# Editing a nanobody against an XRE-family transcriptional regulator

The target is an Actinomycetes transcriptional regulator with an XRE-family helix-turn-helix domain, a fold known for binding DNA.

Target sequence: MADAPSPALSPEETGVDGLSQFGARVREFRKARGLTQHQLAETAGIDRKTINRIENTRYSPTLTNVFAIADALEIPANKLL

Starting nanobody (VHH): QVQLQESGGGLVQPGGSLRLSCAASGSDGILNVMGWYRQDPGKGRELVALIGRRGNTIYAGSVKGRFTISRDNAKNTVYLEMSSLKPEDTAVYYCNAAEGSSGSSPQDFWGQGTQVTVSS

This is the structural model for those sequences.
Amino acid sequence: MADAPSPALSPEETGVDGLSQFGARVREFRKARGLTQHQLAETAGIDRKTINRIENTRYSPTLTNVFAIADALEIPANKLL
Amino acid sequence: QVQLQESGGGLVQPGGSLRLSCAASGSDGILNVMGWYRQDPGKGRELVALIGRRGNTIYAGSVKGRFTISRDNAKNTVYLEMSSLKPEDTAVYYCNAAEGSSGSSPQDFWGQGTQVTVSS
Repeated sequence: MADAPSPALSPEETGVDGLSQFGARVREFRKARGLTQHQLAETAGIDRKTINRIENTRYSPTLTNVFAIADALEIPANKLL
Repeated sequence: QVQLQESGGGLVQPGGSLRLSCAASGSDGILNVMGWYRQDPGKGRELVALIGRRGNTIYAGSVKGRFTISRDNAKNTVYLEMSSLKPEDTAVYYCNAAEGSSGSSPQDFWGQGTQVTVSS
């Protein structure tokens, strides 16, 4: 039986290589704001290790991660997708 | 533990409007993401709309321009204003919310679902 799915990024939401591009965009915008990974993590309410893993494409971000990061960076979520 | 209570579903004719509400309780604060998924019988759940705590939104293409998501952070409540409803909008609509992770894994919460039926 199908379980209720967790919110996850789909190819349609992220394009051809969503994980690689998402992580790179997070790093790009974070650096543009002059933030460390630690500072982004605190503002987003996300574990520092998770931010590092997302930026290095070692963790598939959830929609919760996407929105929390976009809010912390003060950009539209579309810019990260 | 976060609990979600949905309301506002029902039977409506094509072209009609409905407003869904979902109130969250038991959260330590403002939920990072709230929104709606829907599911037809025999199919998987599909995204309808999501909204972040600062108002960032994402809509499924099939509902863009007809549905509007909003939230009231003071009440931890999310709304879905549905207009120009079509028979293909018929589904069970599930409220979804998630808390941000400060430890390790984020947690998702789901409501029980509310039926929306668009029938001529």

The site lay mainly on the target's C-terminal stretch from Thr62 to Leu81, together with Ala44 to Ile46 and residues near the N-terminus. Numbering runs sequentially along each chain, without an antibody scheme.

Every structure and outcome here was computed, and none was measured in an assay. Each candidate was made by editing the current lead, initially the starting nanobody, and was compared with it.

## N32V + V33E

Nanobody Asn32 and Val33, in CDR1, had no assignable contacts because the starting design could not be reliably placed on the target. The edits were predicted to destabilize the complex. This candidate also lacked a dependable pose, leaving no contacts to explain the result.

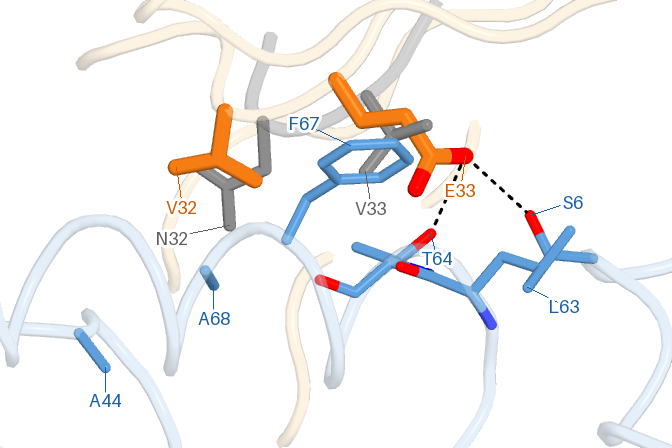
N32V and V33E near target Thr64 and Phe67, with old side chains gray, new ones orange and target residues blue. Here and below, any dashes link polar atoms that lie close in one sampled model; the text follows the consensus of the predictions, so the two can differ.

## V33I + I58L

These edits lengthened nanobody Val33 and moved the branch of CDR2 Ile58, neither of which had known partners. A less stable complex was predicted. The placement stayed uncertain, so the cause was unclear, and the starting design remained the lead.

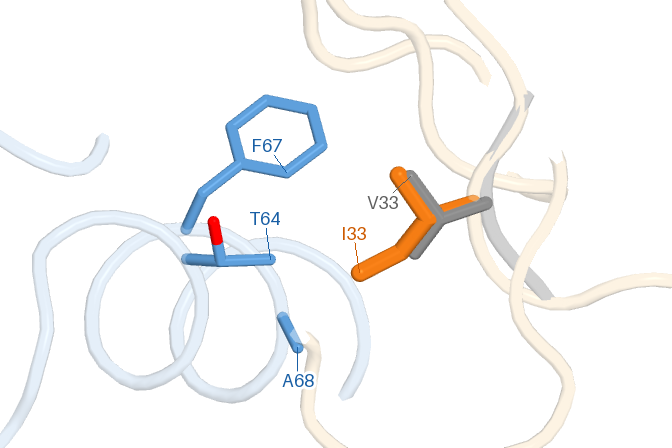
V33I near target Thr64, Phe67 and Ala68, with the old binder laid onto the new pose.

## D108S

Nanobody Asp108, in CDR3, likewise had no established contacts. Replacing it with serine was predicted to stabilize the complex, and this candidate became the lead. A pose emerged in which Ser108 grazed target Asp3. Removing a negative charge may have eased repulsion from that acidic residue.

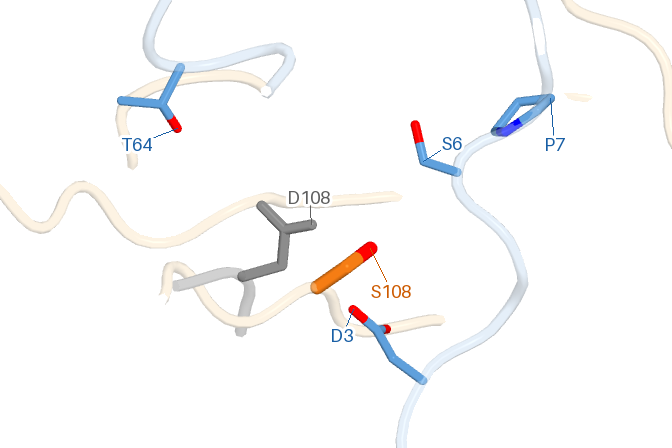
D108S with target Asp3, Ser6, Pro7 and Thr64.

## N32D + G100R + P106V

In the current lead, Asn32 rested against target Thr64. In CDR3, Gly100 brushed the same threonine and Pro106 lay against target Thr62.

Together the edits were predicted to stabilize the complex greatly, and all were carried forward. Arg100 hydrogen-bonded to the backbone of target Ala44 and Gly45 and packed against Thr64. Val106 kept the Thr62 contact, Asp32 only skimmed Thr64, and the unedited Val33 now leaned on it. Arginine's long reach and hydrogen-bond donors suit exposed backbone carbonyls, a plausible source of the gain, although no edit was tested alone.

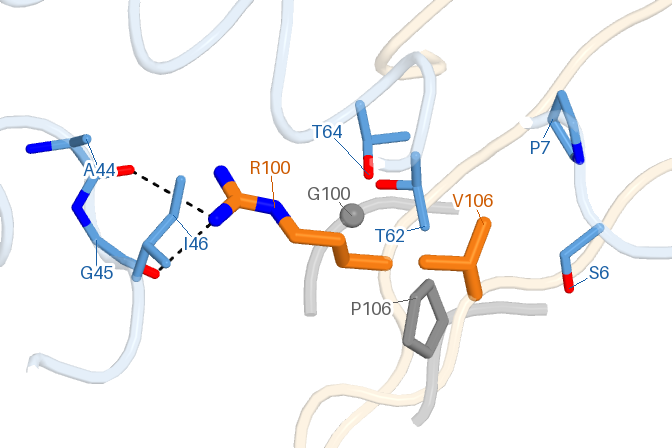
G100R and P106V with target Ala44, Gly45, Thr62 and Thr64.

## T57A

Nanobody Thr57, in CDR2, lightly touched target Phe67, Ala77 and Asn78. Trimming it to alanine left predicted stability about the same, and the lead was kept. Ala57 still brushed Phe67, suggesting that the other glancing contacts contributed little.

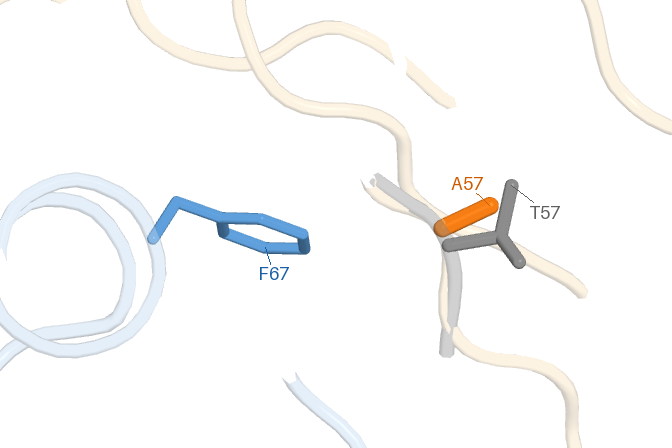
T57A beside target Phe67.

## I51L + N56S + S108Y

Nanobody Ile51 grazed target Phe67, and Ser108 skimmed the target's N-terminal segment. Asn56 of CDR2 packed against target Phe67, Pro76 and Ala77, while hydrogen-bonding to Asp71 and the backbone of Ile75 and Ala77.

The combination was predicted to destabilize the complex severely, and no reliable pose remained. Serine may be too short to replace asparagine's hydrogen bonds, though the other edits could share the blame.

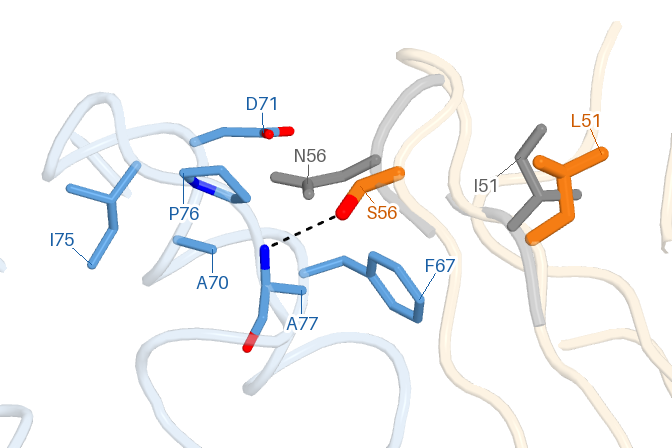
N56S and I51L with target Phe67, Asp71, Ile75, Pro76 and Ala77.

## L31F + I58L

Nanobody Leu31, in CDR1, had no persistent target contact, while Ile58 sat against target Phe67, Ala77 and Leu81. The pair was predicted to stabilize the complex and became part of the lead.

Leu58 kept those partners and added Asn78, whereas Phe31 made no lasting contact. Leucine's shape may fit this largely hydrophobic patch better. However, I58L had also appeared in an unfavorable pair on the starting design, and an indirect contribution from Phe31 could not be excluded.

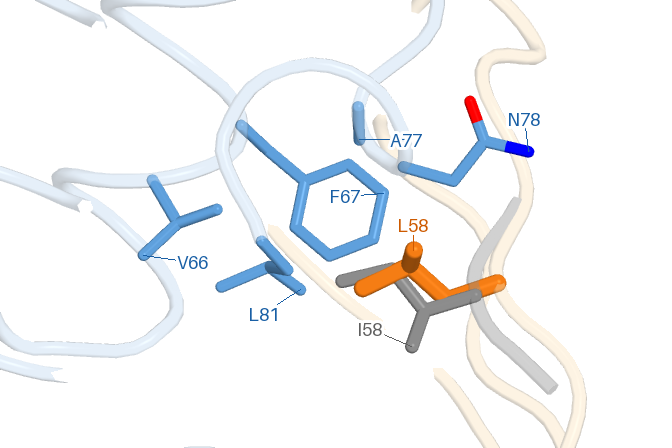
I58L with target Phe67, Ala77, Asn78 and Leu81.

## L50I + T57V

Nanobody Leu50, in CDR2, packed against target Leu63 and Phe67, and Thr57 brushed Phe67 and Ala77. These edits were predicted to destabilize the complex and were dropped.

Ile50 kept both partners, and Val57 grazed only Phe67. Nanobody Val106 even gained packing on target Ser6, and Gln107 a hydrogen bond to target Asp3. The contacts did not account for the decline.

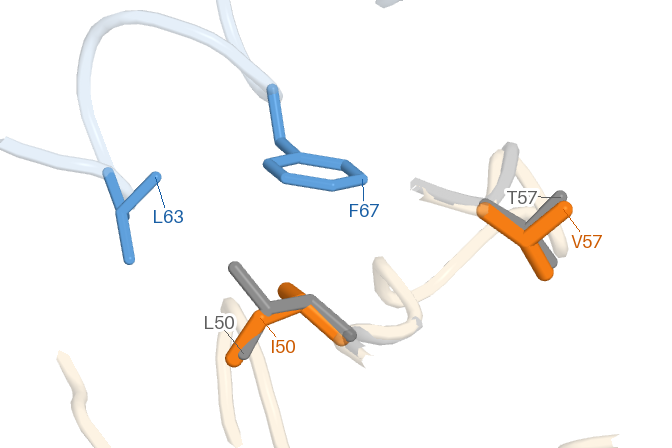
L50I and T57V with target Leu63 and Phe67.

## N56L + R100E

Nanobody Asn56 hydrogen-bonded to target Asp71, Ile75 and Ala77, and Arg100 to the backbone of target Ala44 and Gly45. Strong destabilization of the complex was predicted, and the candidate had no convincing placement. Neither new side chain normally donates hydrogen bonds, so both polar anchors were probably lost.

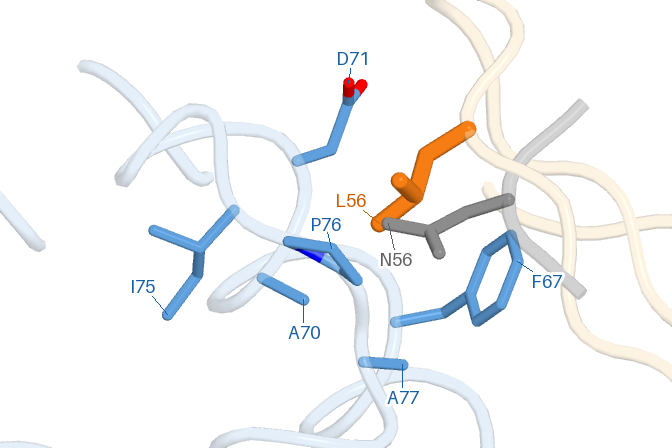
N56L with target Phe67, Asp71, Ile75, Pro76 and Ala77.

## I51P + R100D

Nanobody Ile51 made only passing contact with target Phe67, while Arg100 spanned target Ala44, Gly45 and Thr64. The edits were predicted to leave the complex far less stable, with no trustworthy pose. Short, acidic aspartate is a poor partner for backbone carbonyls, and proline may have distorted the strand entering CDR2.

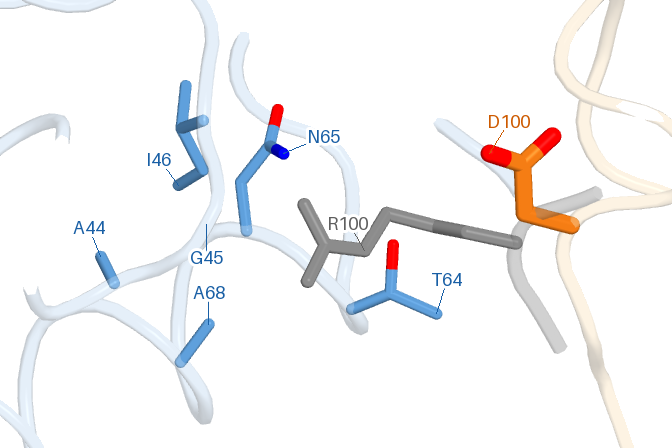
R100D near target Ala44, Gly45 and Thr64, with the variant laid onto the earlier design's pose.

## V33R + G52E + N56I

Nanobody Val33 packed against target Thr64 and Phe67, Gly52 grazed Phe67, and Asn56 bonded to target Asp71 and the following loop. This set was predicted to destabilize the complex sharply. The pose became uncertain, plausibly because large charged side chains crowded Phe67 while isoleucine removed the hydrogen bonds at position 56.

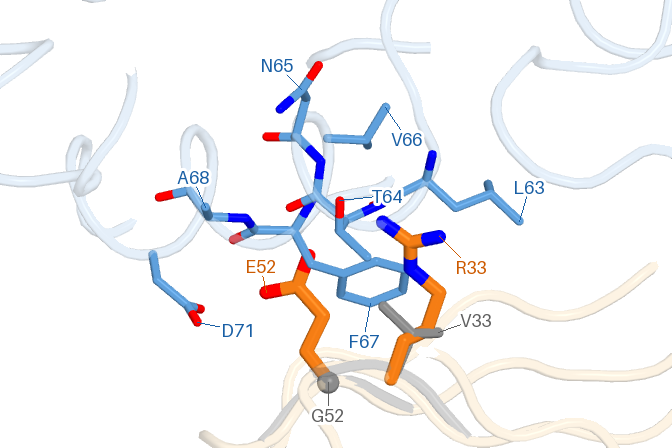
V33R and G52E near target Thr64, Phe67 and Asp71, with the variant laid onto the earlier design's pose.

## D32V + I51V

In the current lead, Asp32 packed against target Thr64 and Ile51 brushed target Phe67. Changing both to valine was predicted to destabilize the complex substantially.

The nanobody shifted. Val32 skimmed target Thr43, Ala44 and Asp71, and Val51 still grazed Phe67. Nanobody Leu58 lost its packing on Ala77 and Asn78, and Arg100 traded its Gly45 hydrogen bond for packing, while Arg54 gained contact with target Glu74. The cost therefore seemed to arise partly away from the edited positions.

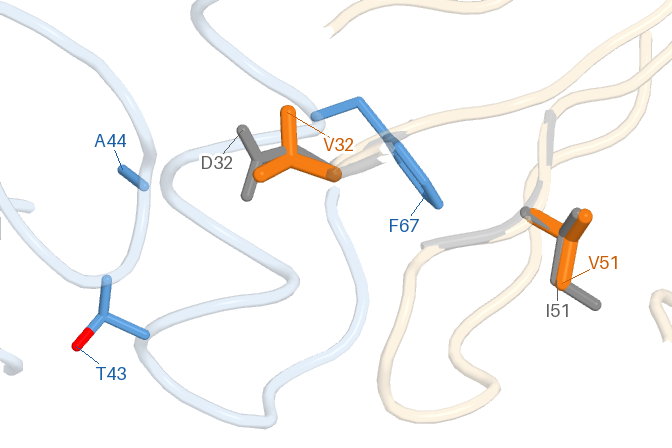
D32V and I51V with target Thr43, Ala44 and Phe67, the old binder laid onto the new pose.

## S104G

Nanobody Ser104, in CDR3, had no consistent partner on the target. Glycine made essentially no difference to predicted stability, so the lead stood. Gly104 formed no steady contact either, as expected of a position outside the interface.

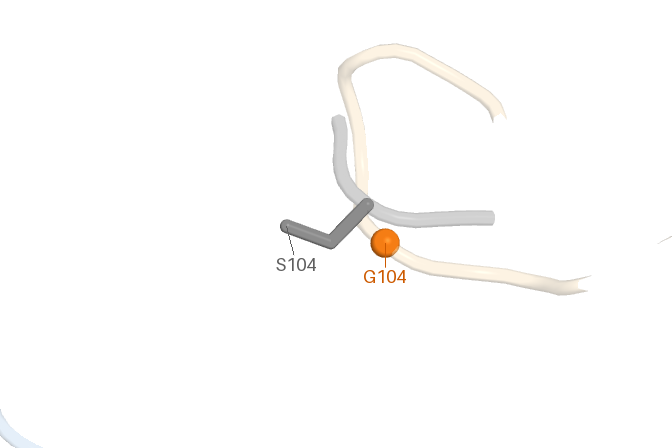
S104G, with no target residue close enough to be drawn.

## L58Y + R100Y

Nanobody Leu58 lay against target Phe67, Ala77, Asn78 and Leu81, and Arg100 reached the backbone of target Ala44 and Gly45. The tyrosines were predicted to destabilize the complex heavily, and no clear pose survived. A rigid ring may be too bulky at position 58 and unable to reproduce arginine's hydrogen bonds at 100.

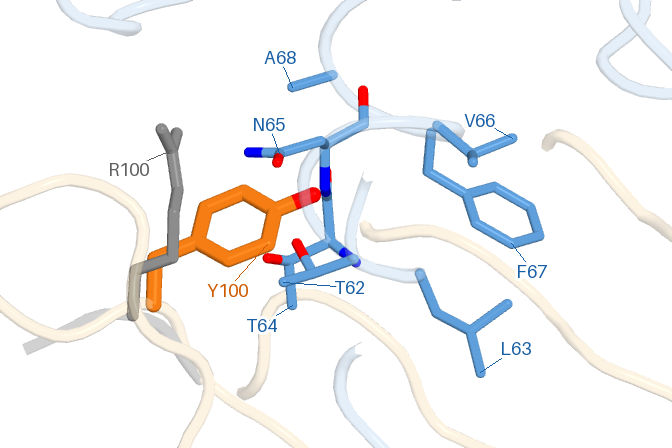
R100Y near target Thr62, Thr64 and Phe67, with the variant laid onto the earlier design's pose.

## D32L + G52A

Nanobody Asp32 rested on target Thr64, and Gly52 lay just within reach of target Phe67. A much less stable complex was predicted, without a credible placement. Even a methyl group may crowd position 52, or position 32 may favor a small polar residue, as the earlier valine candidate also hinted.

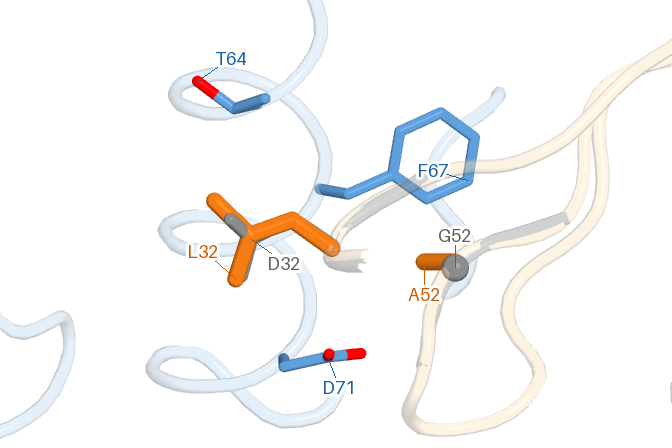
D32L and G52A near target Thr64, Phe67 and Asp71, with the variant laid onto the earlier design's pose.

## N56H + T57D

Nanobody Asn56 bridged target Asp71 and the backbone of Ile75 and Ala77, while Thr57 skimmed Phe67 and Ala77. These edits were predicted to destabilize the complex greatly, leaving the pose unresolved. Histidine can hydrogen-bond, but its ring may not match the amide's geometry. Aspartate also brought a charge near hydrophobic surface.

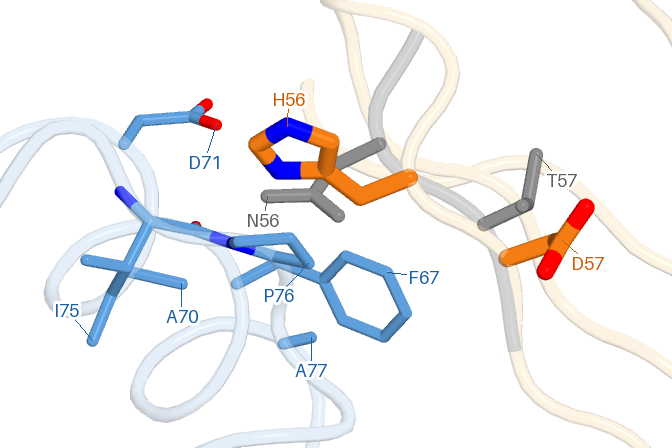
N56H and T57D with target Phe67, Asp71, Ile75, Pro76 and Ala77.

## D32E + L50R + L58K

Nanobody Asp32 contacted target Thr64, while Leu50 and Leu58 between them covered target Leu63, Phe67, Ala77, Asn78 and Leu81. Severe destabilization of the complex was predicted, and the nanobody could not be placed with confidence. Burying arginine and lysine against mostly nonpolar residues would be costly, though the longer Glu32 may also have contributed.

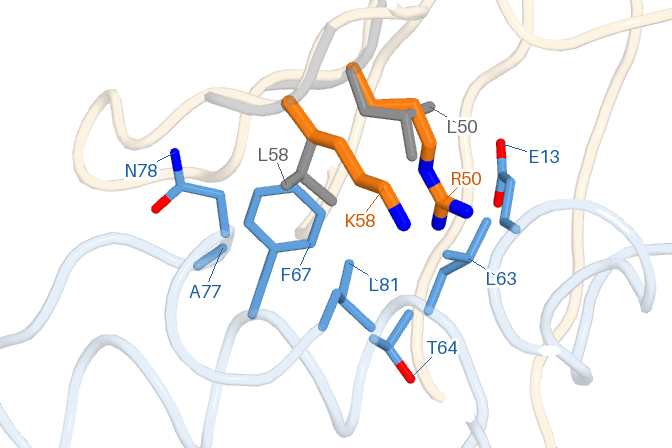
L50R and L58K near target Leu63, Phe67 and Leu81, with the variant laid onto the earlier design's pose.

## G52D + R100I

Nanobody Gly52 brushed target Phe67, and Arg100 hydrogen-bonded to target Ala44 and Gly45. The pair was predicted to make the complex far less stable, and it yielded no dependable pose. Isoleucine's side chain cannot form those bonds, and aspartate probably added unwelcome bulk and charge beside Phe67.

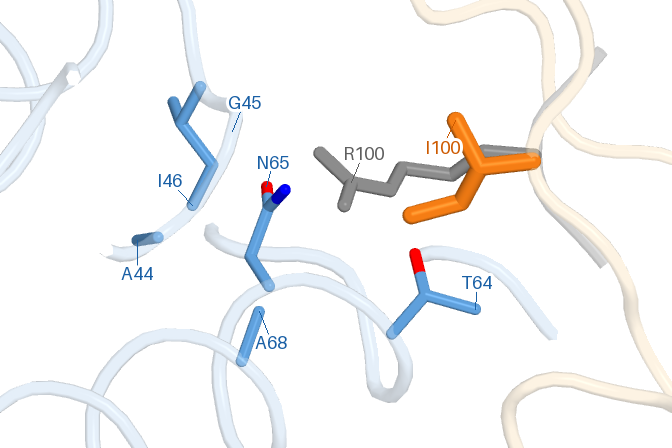
R100I near target Ala44, Gly45 and Thr64, with the variant laid onto the earlier design's pose.

## L50F + I51L

Nanobody Leu50 sat against target Leu63 and Phe67, and Ile51 grazed Phe67. The edits were predicted to destabilize the complex strongly, again with no settled pose. Both preserved hydrophobic character, so shape was the likelier problem: phenylalanine may overfill the space, or Leu51 may support CDR2 less well.

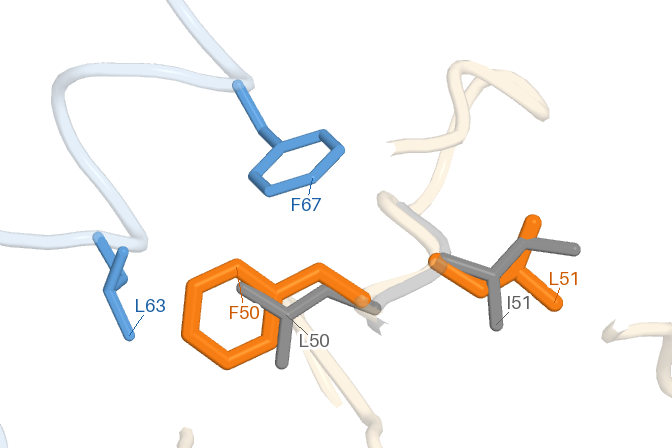
L50F and I51L near target Leu63 and Phe67, with the variant laid onto the earlier design's pose.

## The resulting design

The best design carried L31F + N32D + I58L + G100R + P106V + D108S. It was predicted to form a far more stable complex than the starting nanobody, although the modelled interface was only moderately certain.

Final sequence: QVQLQESGGGLVQPGGSLRLSCAASGSDGIFDVMGWYRQDPGKGRELVALIGRRGNTLYAGSVKGRFTISRDNAKNTVYLEMSSLKPEDTAVYYCNAAERSSGSSVQSFWGQGTQVTVSS

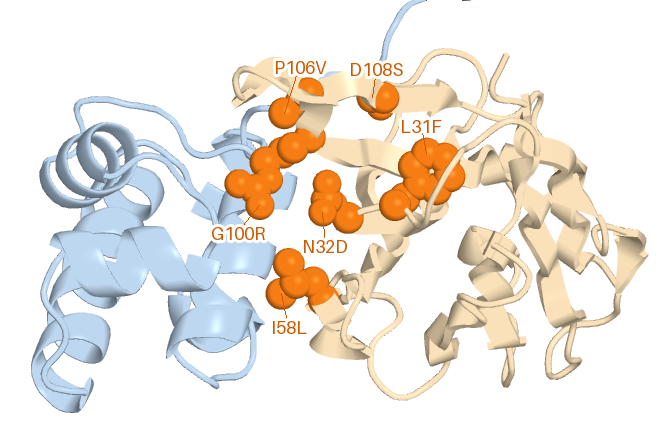
The whole final complex, with the target pale blue, the binder pale orange and side chains that differ from the start as orange spheres.

## What this target wants from a binder

The predictions favored medium-sized aliphatic side chains around target Phe67: nanobody Val33 toward Thr64, Leu50 toward Leu63, and Leu58 toward Ala77, Asn78 and Leu81. Candidates with charges at these positions, or rings at 50 or 58, fared poorly, as did those replacing the neighboring Ile51 or Gly52.

Two polar anchors flanked this patch. Nanobody Asn56 offered a compact amide to target Asp71 and the backbone of Ile75 and Ala77, while Arg100 offered long-reaching donors to the backbone of Ala44 and Gly45. Every candidate that replaced either was predicted to be far less stable. Those candidates all carried other edits, so the importance of each anchor remained an inference.

Around the rim, the favored design placed nanobody Asp32 on target Thr64, Val106 on Thr62, Arg54 on Asp71 and framework Leu47 on Glu13. Serine was preferred to aspartate at 108, near target Asp3, while Ala57 and Gly104 were tolerated without benefit. Overall, the predictions favored keeping both anchors, fitting Phe67 closely, and avoiding added bulk or buried charge around it.